# A helical minibinder against the strands of YabP

A binder that lies along β-strands faces a mixed chemical problem. Nonpolar side chains offer surface to bury, but charged groups and backbone amides lie among them, and covering these costs energy unless new partners replace the displaced water. The target here is the sporulation protein YabP, from the Terrabacteria group, and the binder is a helical miniprotein of 93 residues.

Target sequence: MEFEHKMEGQTQIVTLKNRKNLEITGIKKIESLNSEEFFIHTNLGDMLVRGEQLEMQHLDIEKGILWINGLVYSIEYVESLKKNKNKSSFMGKLFK

Starting binder: MNEEVKKQLELWADFIEDLLERNAKSRSKKKLRATGRQVKRVALKNIRYAVDKYVEENGVPALDKEVKEAQKELRKRYKKLMKRLLKEKEEKQ

Predicted structure:
């Protein structure tokens, strides 16, 4: 009971199979994507997935589940963007 | 059109519009086109995937023609959206 209460509303599973099939739960919004990067807002913070030939295989919009195929280089939680979201000019420099 | 097919069409059309409108503000036309092509391709595949799962799970007759109709409609909406967004970016140069 206490464990379930502590985890309520903020659970996420990230599964990577063979470095090519990536499933992420807890997706709130996909900020941007291309064949080399996915930038994703999740219930546990922003996430950056980098790789090659990345494609969104499937998205369950209602459950917030995302499948990405491609060669995955890294999966990173990005903390600094939360502190800088009030500075739109900074965000513009980041994506130039 | 079957209600599940229509739901998938509207969900994906809304997703594409929201994503591309947000990305149009900060991305070059070249990058916006590249993102659009990928997201359109993926949406078309996922409409088929989701409807096929619905058909299997509910034991209903195949919906192949309706999926193709929805995919055609999504392509049409995508083309109009991208044309509008690219035109708007040119006017803001």
């Amino acid at each position: 009971m206490e464990f379930e209460h502590k985890m309520e509303g903020q659970t996420q599973i990230v599964t990577l199979k063979n470095r090519k099939n990536l499933e992420i739960t807890g997706i709130k919004k996909i900020e941007s994507l291309n064949s080399e990067e996915f930038f994703i807002h999740t219930n546990l913070g922003d996430m950056l997935v980098r790789g090659e030939q990345l494609e969104m295989q499937h998205l369950d919009i209602e459950k917030g589940i995302l499948w990405i195929n491609g060669l995955v280089y890294s999966i990173e939680y990005v903390e600094s963007l939360k502190k800088n979201k009030n500075k739109s000019s900074f965000m513009g420099k980041l994506f130039k | 059109m079957n209600e599940e097919v229509k739901k998938q069409l509207e969900l994906w059309a809304d997703f594409i519009e929201d994503l591309l409108e947000r990305n149009a503000k900060s991305r070059s036309k070249k990058k916006l086109r590249a993102t659009g092509r990928q997201v359109k391709r993926v949406a078309l595949k996922n409409i088929r995937y989701a409807v096929d799962k619905y058909v299997e799970e509910n034991g209903v007759p195949a919906l192949d023609k309706e999926v193709k109709e929805a995919q055609k409609e999504l392509r049409k909406r995508y083309k109009k959206l991208m044309k509008r967004l690219l035109k708007e970016k040119e006017e803001k140069q």

The site comprises two stretches of target strand, Lys29 to Asn34 and Glu55 to Asp60, and the loop from Ile61 to Lys63. The binder meets it with helices 1 and 2 and the loop between them. All structures and outcomes here are computational: a prediction, not an assay, decides each verdict. Every mutant is built on the current lead, initially the starting binder, and compared with it.

## Helix 1 and the nonpolar surface

D18Q/L19W/V39P may render the binder far less potent than the current lead, and the prediction leaves the edits behind. In the lead, Leu19 rests against target Leu33, while Asp18 and Val39 only graze YabP. The mutant has no reliable docked model, so its contacts are unknown. Tryptophan could crowd the interface and proline could disrupt helix 2, but these effects cannot be separated.

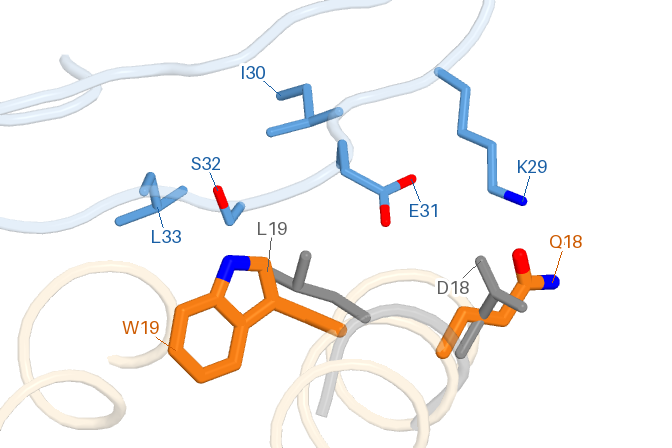
L19W and D18Q, laid onto the earlier design's pose near target Lys29 to Leu33, with old side chains in gray, new ones in orange and target residues in blue. In every panel, a dashed line is a polar contact in that particular model; some don't hold up in repeat predictions, and the text doesn't count them.

Carrying K7E/L11A/L19V, the binder is predicted to bind far worse than the current lead. The lead's Lys7 forms a salt bridge with target Glu62, and its Leu11 and Leu19 cover target Ile61 and Leu33. Again no dependable pose emerges. Placing an acid opposite an acid while shortening both leucines plausibly removes electrostatic and nonpolar support together.

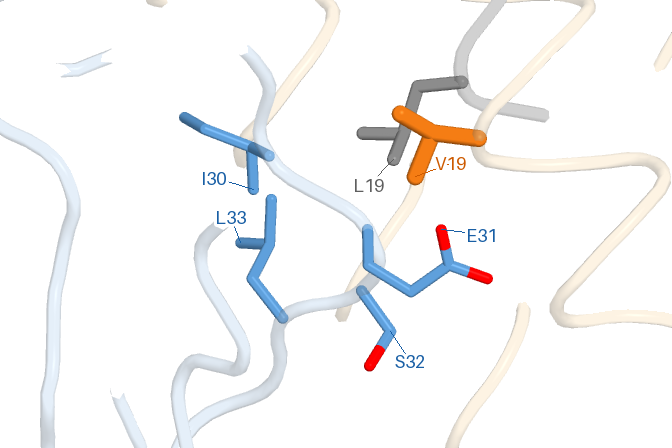
L19V beside target Ile30, Glu31, Ser32 and Leu33.

## Helix 2 and the strand backbone

As far as predicted binding goes, N46Q/K92Q is beneficial, and this mutant becomes the current lead. Binder Asn46 donates or accepts hydrogen bonds at target His58 and the Gln57 backbone. Gln46, longer by a methylene, keeps the His58 bond, lies against target His58 and Leu59, and reaches the Leu59 backbone. Binder Lys45 now bonds to the target's Gln57 backbone, and binder Arg27 trades target Ser32 for the Leu33 backbone. Position 92, in helix 3, has no steady contact before or after, so glutamine's reach at 46 is the likelier explanation, although it is not tested alone.

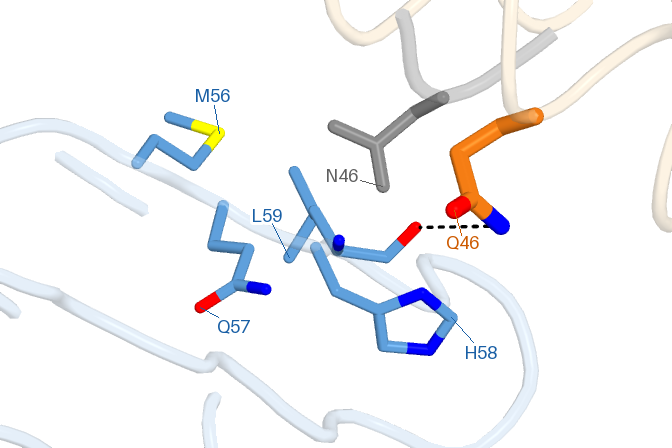
N46Q with target Met56, Gln57, His58 and Leu59.

The R22Q/R27Y/Q38F mutant is dropped, with far weaker predicted binding. In the lead, Arg22 pairs with target Glu31 and bonds to the Ile30 and Glu31 backbone. Binder Arg27 and Gln38 bond to the backbone of target Leu33 and Met56, respectively. The mutant cannot be placed with confidence. Both guanidinium groups are gone and phenylalanine has no side-chain donor or acceptor, so loss of these polar anchors is a reasonable inference.

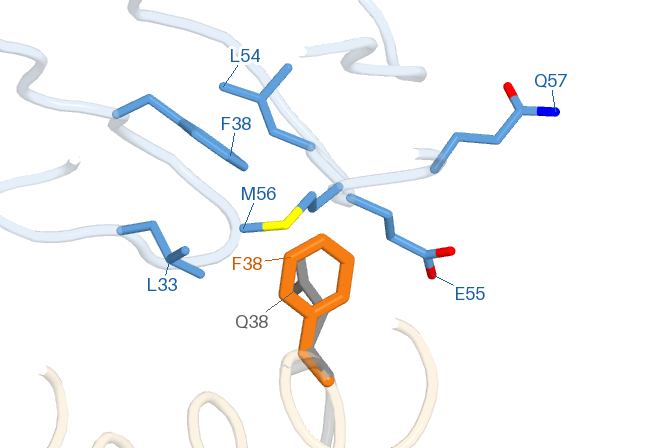
Q38F, laid onto the earlier design's pose among target Leu33, Phe38 and Leu54 to Gln57.

## Helix 1, from target Leu33 to Glu62

For L11I/L19F, the computed result is a large loss of binding relative to the current lead. Binder Leu11 lies against target Ile61 and Glu62, whereas the β-branched Ile11 only brushes Ile61. Binder Phe19 settles against target Ser32 and Leu33, which Leu19 touches only lightly in this lead. Elsewhere, the backbone bonds made by binder Lys45 and Gln46 disappear, as does the packing of binder Thr35 against target Leu33. The ring's closer contact evidently does not offset the other changes.

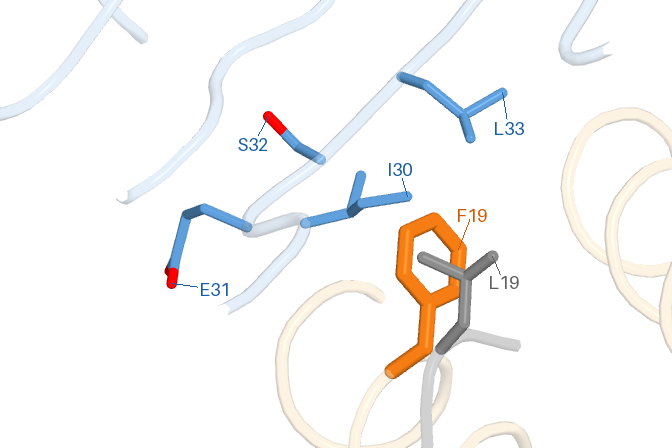
L19F against target Ile30, Glu31, Ser32 and Leu33.

L19Q/R27H/K53R may leave the binder much less potent than the current lead, so the prediction favors none of this combination's being carried on. Binder Gln19 finds the backbone of target Ile30, but binder Arg22 loses its bonds to that same stretch, perhaps through competition. The shorter His27 gives up the target's Leu33 backbone and just skims Asn34. Binder Arg53 gains a salt bridge with target Asp60 while remaining, like Lys53, near the positive target Lys63. New polar contacts need not repay those they displace.

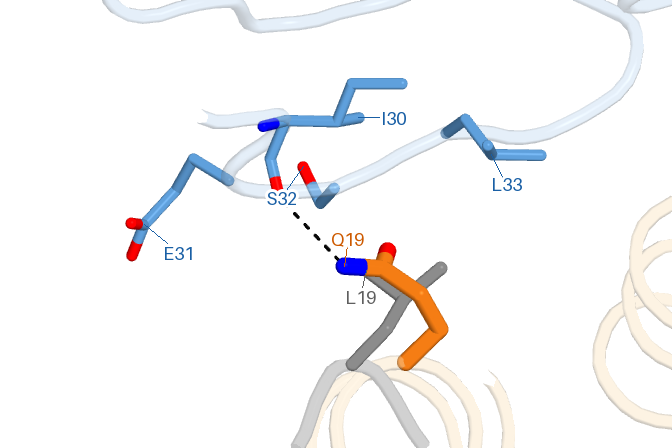
L19Q next to target Ile30 to Leu33.

With K7D/D18E, the binder is expected to bind worse than the current lead. Binder Asp7 cannot maintain the salt bridge from Lys7 to target Glu62, and Glu18 loses even the faint contact of Asp18 with target Lys29. The backbone bonds of binder Lys45 and Gln46 also lapse. The missing charge pair is the most direct explanation.

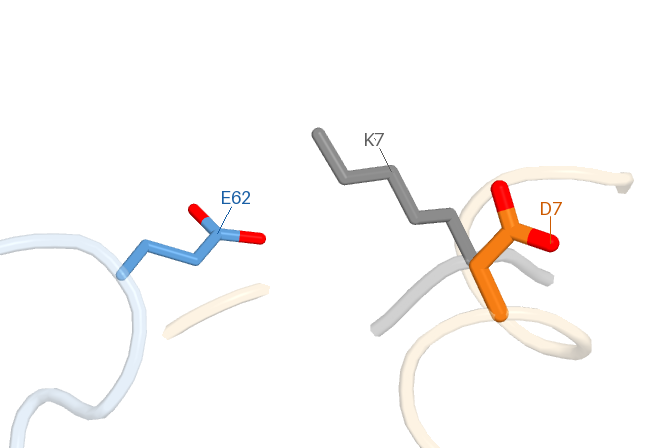
K7D and target Glu62.

## Polar contacts and neighboring packing

For predicted binding, R22F/Q38E/Y49N is strongly detrimental. Binder Phe22 lies against target Glu31 but offers neither the charge nor the donors of Arg22. Binder Glu38 stays beside target Glu55, now acid against acid, and lacks the bond from Gln38 to the target's Met56 backbone. The small Asn49 no longer reaches target His58, which Tyr49 covers. Each edit removes an interaction, and any of them could contribute.

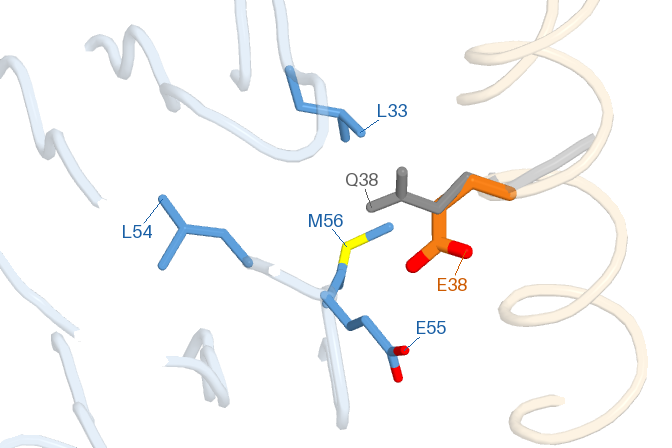
Q38E, with the old binder laid onto the new pose, near target Leu33, Leu54, Glu55 and Met56.

The L11F/K45H mutant is set aside, as it is predicted to bind far worse. Binder Phe11 retains target Ile61 but not Glu62, and binder Trp12 and Phe15 both lose Ile61. The ring may be keeping its neighbors from a surface they otherwise share. Meanwhile, binder His45 fails to reproduce the bond from Lys45 to the target's Gln57 backbone.

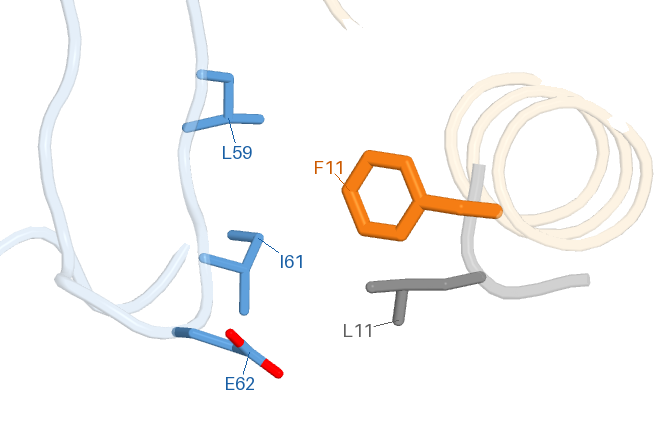
L11F with target Leu59, Ile61 and Glu62.

Modelled binding of F15W/L19K shows a large loss relative to the current lead. The lead's Phe15 covers target Leu59 and Ile61, and its Leu19 sits lightly over target Ile30 to Leu33. No trustworthy pose is found for the mutant. A bulkier ring at 15 may not fit, and a lysine at 19 may be costly to desolvate.

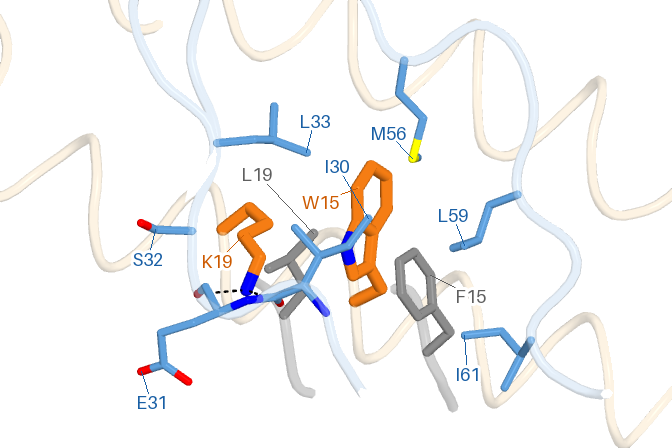
F15W and L19K, shown with target Ile30 to Leu33, Met56, Leu59 and Ile61.

Q8F/R41I/K45L is predicted to render the binder far less potent than the current lead. Binder Phe8, like Gln8, makes only marginal contact with target Glu62. The lead's Arg41 pairs with target Glu55 and bonds to the Met56 backbone, and its Lys45 bonds to the target's Gln57 backbone. Neither Ile41 nor Leu45 holds any steady contact, which suggests that this flank of helix 2 gains little from hydrocarbon side chains.

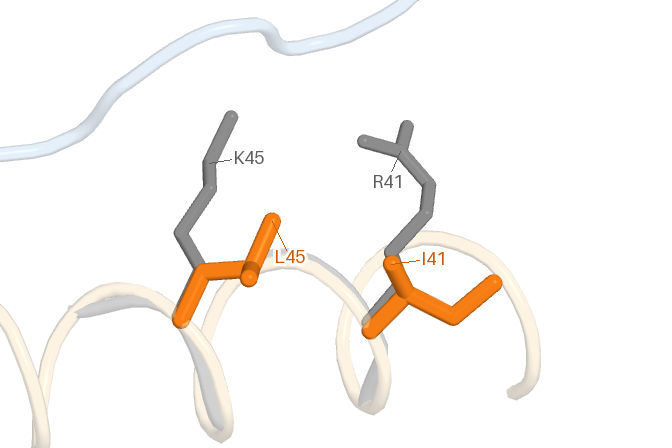
R41I and K45L, with the old binder laid onto the new pose and no target residue near enough to be drawn.

Carrying R22K/R27N/R41S, the binder is computed to bind worse than the current lead. Binder Lys22 preserves the salt bridge with target Glu31 but not arginine's backbone bonds. Binder Asn27 bonds to target Asn34 instead of the Leu33 backbone, and Ser41 loses touch with YabP. A salt bridge appears between binder Asp18 and target Lys29. The loss is smaller than in the mutants with Gln22 or Phe22, consistent with a role for charge here, though the accompanying edits differ.

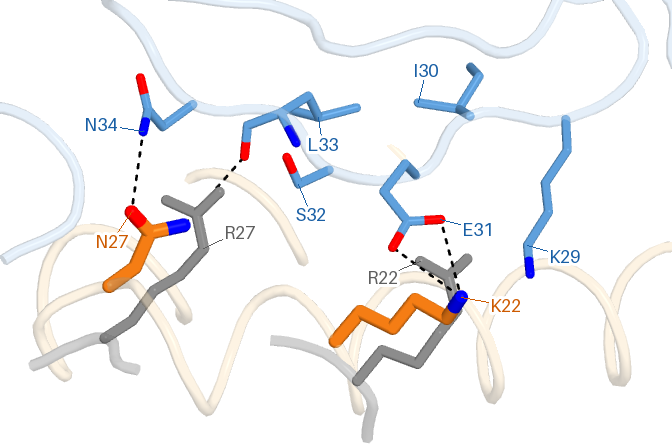
R22K and R27N along target Lys29 to Asn34.

As far as modelled binding goes, K7M/L11F is highly detrimental. Binder Met7 forfeits the salt bridge with target Glu62. Binder Phe11 covers target Leu59 and Ile61, and once more binder Trp12 and Phe15 lose Ile61. That recurrence strengthens the inference that a ring at 11 displaces its neighbors.

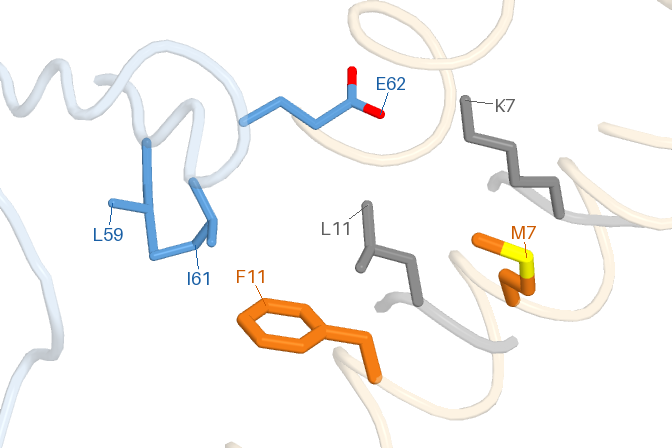
L11F and K7M near target Leu59, Ile61 and Glu62.

The N23R/R41K mutant is not kept, its predicted binding being far weaker. Binder Arg23 lies against target Ser32 and Phe95 but lacks the bond from Asn23 to the target's Glu31 backbone. Binder Lys41 scarcely reaches target Glu55, so retaining the charge does not retain arginine's interactions. Binder Arg27 and Thr35 also lose their bonds to the backbone of target Leu33.

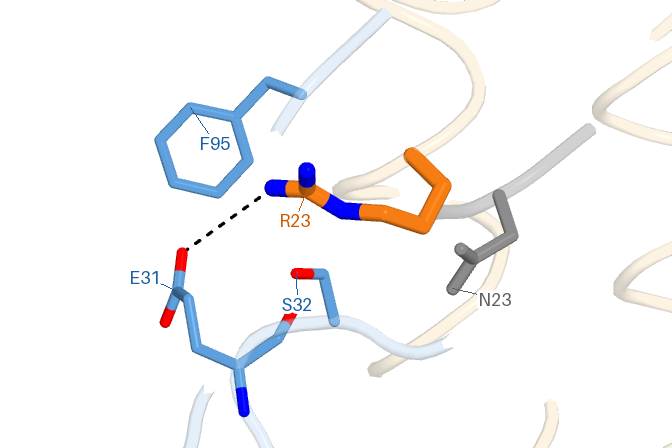
N23R with target Glu31, Ser32 and Phe95.

## The surfaces around target Ile61 and Leu33

For L11K/R27K/V42I, the predicted result is approximate parity in binding, and the current lead stands. Binder Lys11 gives up leucine's packing against target Ile61 and takes over the Glu62 salt bridge from binder Lys7. Binder Lys27 loses the bond to the target's Leu33 backbone, while Ile42 extends valine's contact with target Met56 to Gln57. Gains and losses may cancel, and the cation serving target Glu62 can apparently come from either helical turn.

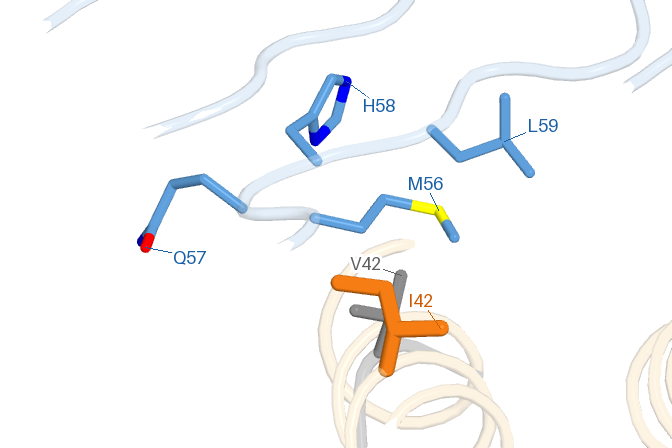
V42I beside target Met56 to Leu59.

W12M/N23H may leave the binder about as potent as the current lead, a prediction that keeps the lead in place. Binder Met12 holds target Ile61 but not the Leu59 contact of Trp12. Binder His23 remains against target Ser32 and bonds to the backbone of Leu33 rather than Glu31. Binder Gln8 gains a bond to target Glu62, while binder Lys45 loses its backbone bond. Neither Trp12 nor Asn23 appears indispensable.

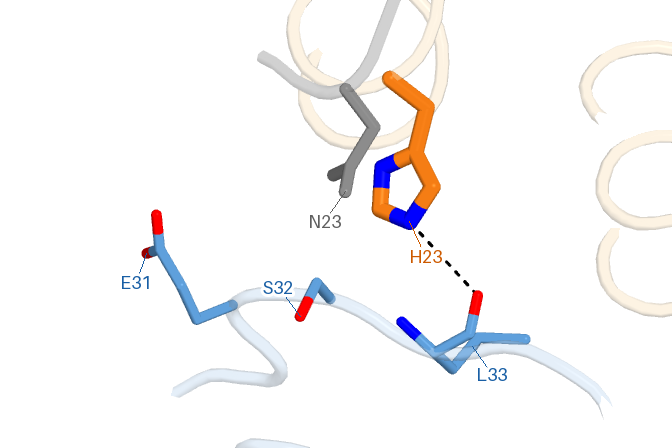
N23H with target Glu31, Ser32 and Leu33.

Carrying W12Y/L19F/T35V, the binder is predicted to bind far better, and this mutant becomes the current lead. Binder Tyr12 stays against target Ile61 and adds hydrogen bonds to the Leu59 and Ile61 backbone, combining a ring with a hydroxyl. Binder Phe19 covers target Ile30, Ser32 and Leu33 more fully than leucine does. Binder Val35 gives up threonine's backbone bond but keeps its packing against target Leu33, and binder Gln8 bonds to target Glu62. No edit can take sole credit: L19F also occurs in a large loss alongside L11I, so the outcome depends on its companions.

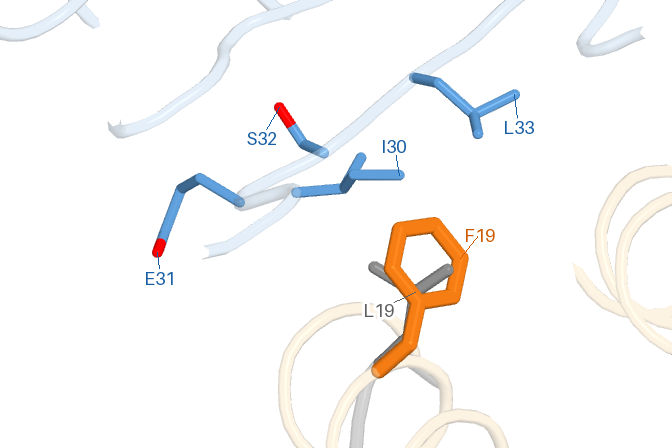
L19F over target Ile30, Glu31, Ser32 and Leu33.

## The whole interface

The best design overall carries W12Y/L19F/T35V/N46Q/K92Q. It is predicted to bind far better than the starting binder, with a confidently modelled interface.

Final binder: MNEEVKKQLELYADFIEDFLERNAKSRSKKKLRAVGRQVKRVALKQIRYAVDKYVEENGVPALDKEVKEAQKELRKRYKKLMKRLLKEKEEQQ

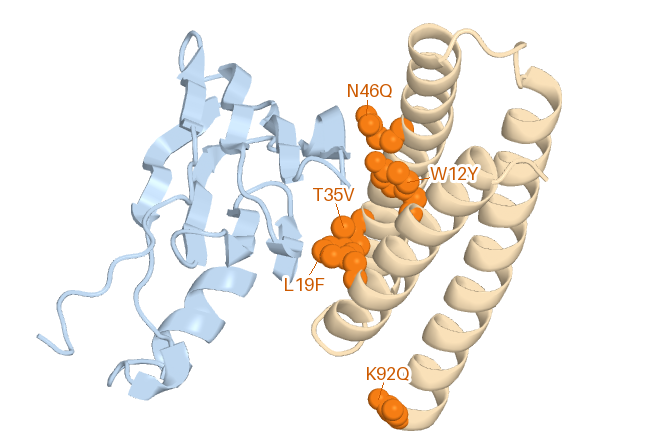
The final complex, with the target in pale blue, the binder in pale orange and the side chains that differ from the start as orange spheres.

Because every mutant combines edits, preferences at single positions are inferences. Over the target's Ile30, Leu33, Met56, Leu59 and Ile61, the predictions favor fitted nonpolar side chains: binder Leu11, Phe15, Val42, and Phe19 in the company of Tyr12 and Val35. Along the target backbone they favor hydrogen-bonding groups with suitable reach, namely binder Tyr12, Arg22, Gln38 and Lys45, with asparagine or histidine at 23 and arginine at 27, where lysine seems tolerable. At target His58 they favor binder Gln46 and Tyr49.

The predictions also favor cations opposite the target's acids: binder Arg22 for Glu31, and a lysine at binder position 7 or 11 for Glu62. Binder Arg41 is prudently left alone, since every mutant replacing it fares worse, although it is not among the final model's steady contacts. The combinations they disfavor include acids at binder positions 7 or 38, alanine, isoleucine or phenylalanine at 11, polar or charged residues at 19, proline in helix 2, and nonpolar replacements for the side chains that bond to the target's backbone from positions 22, 38 and 45.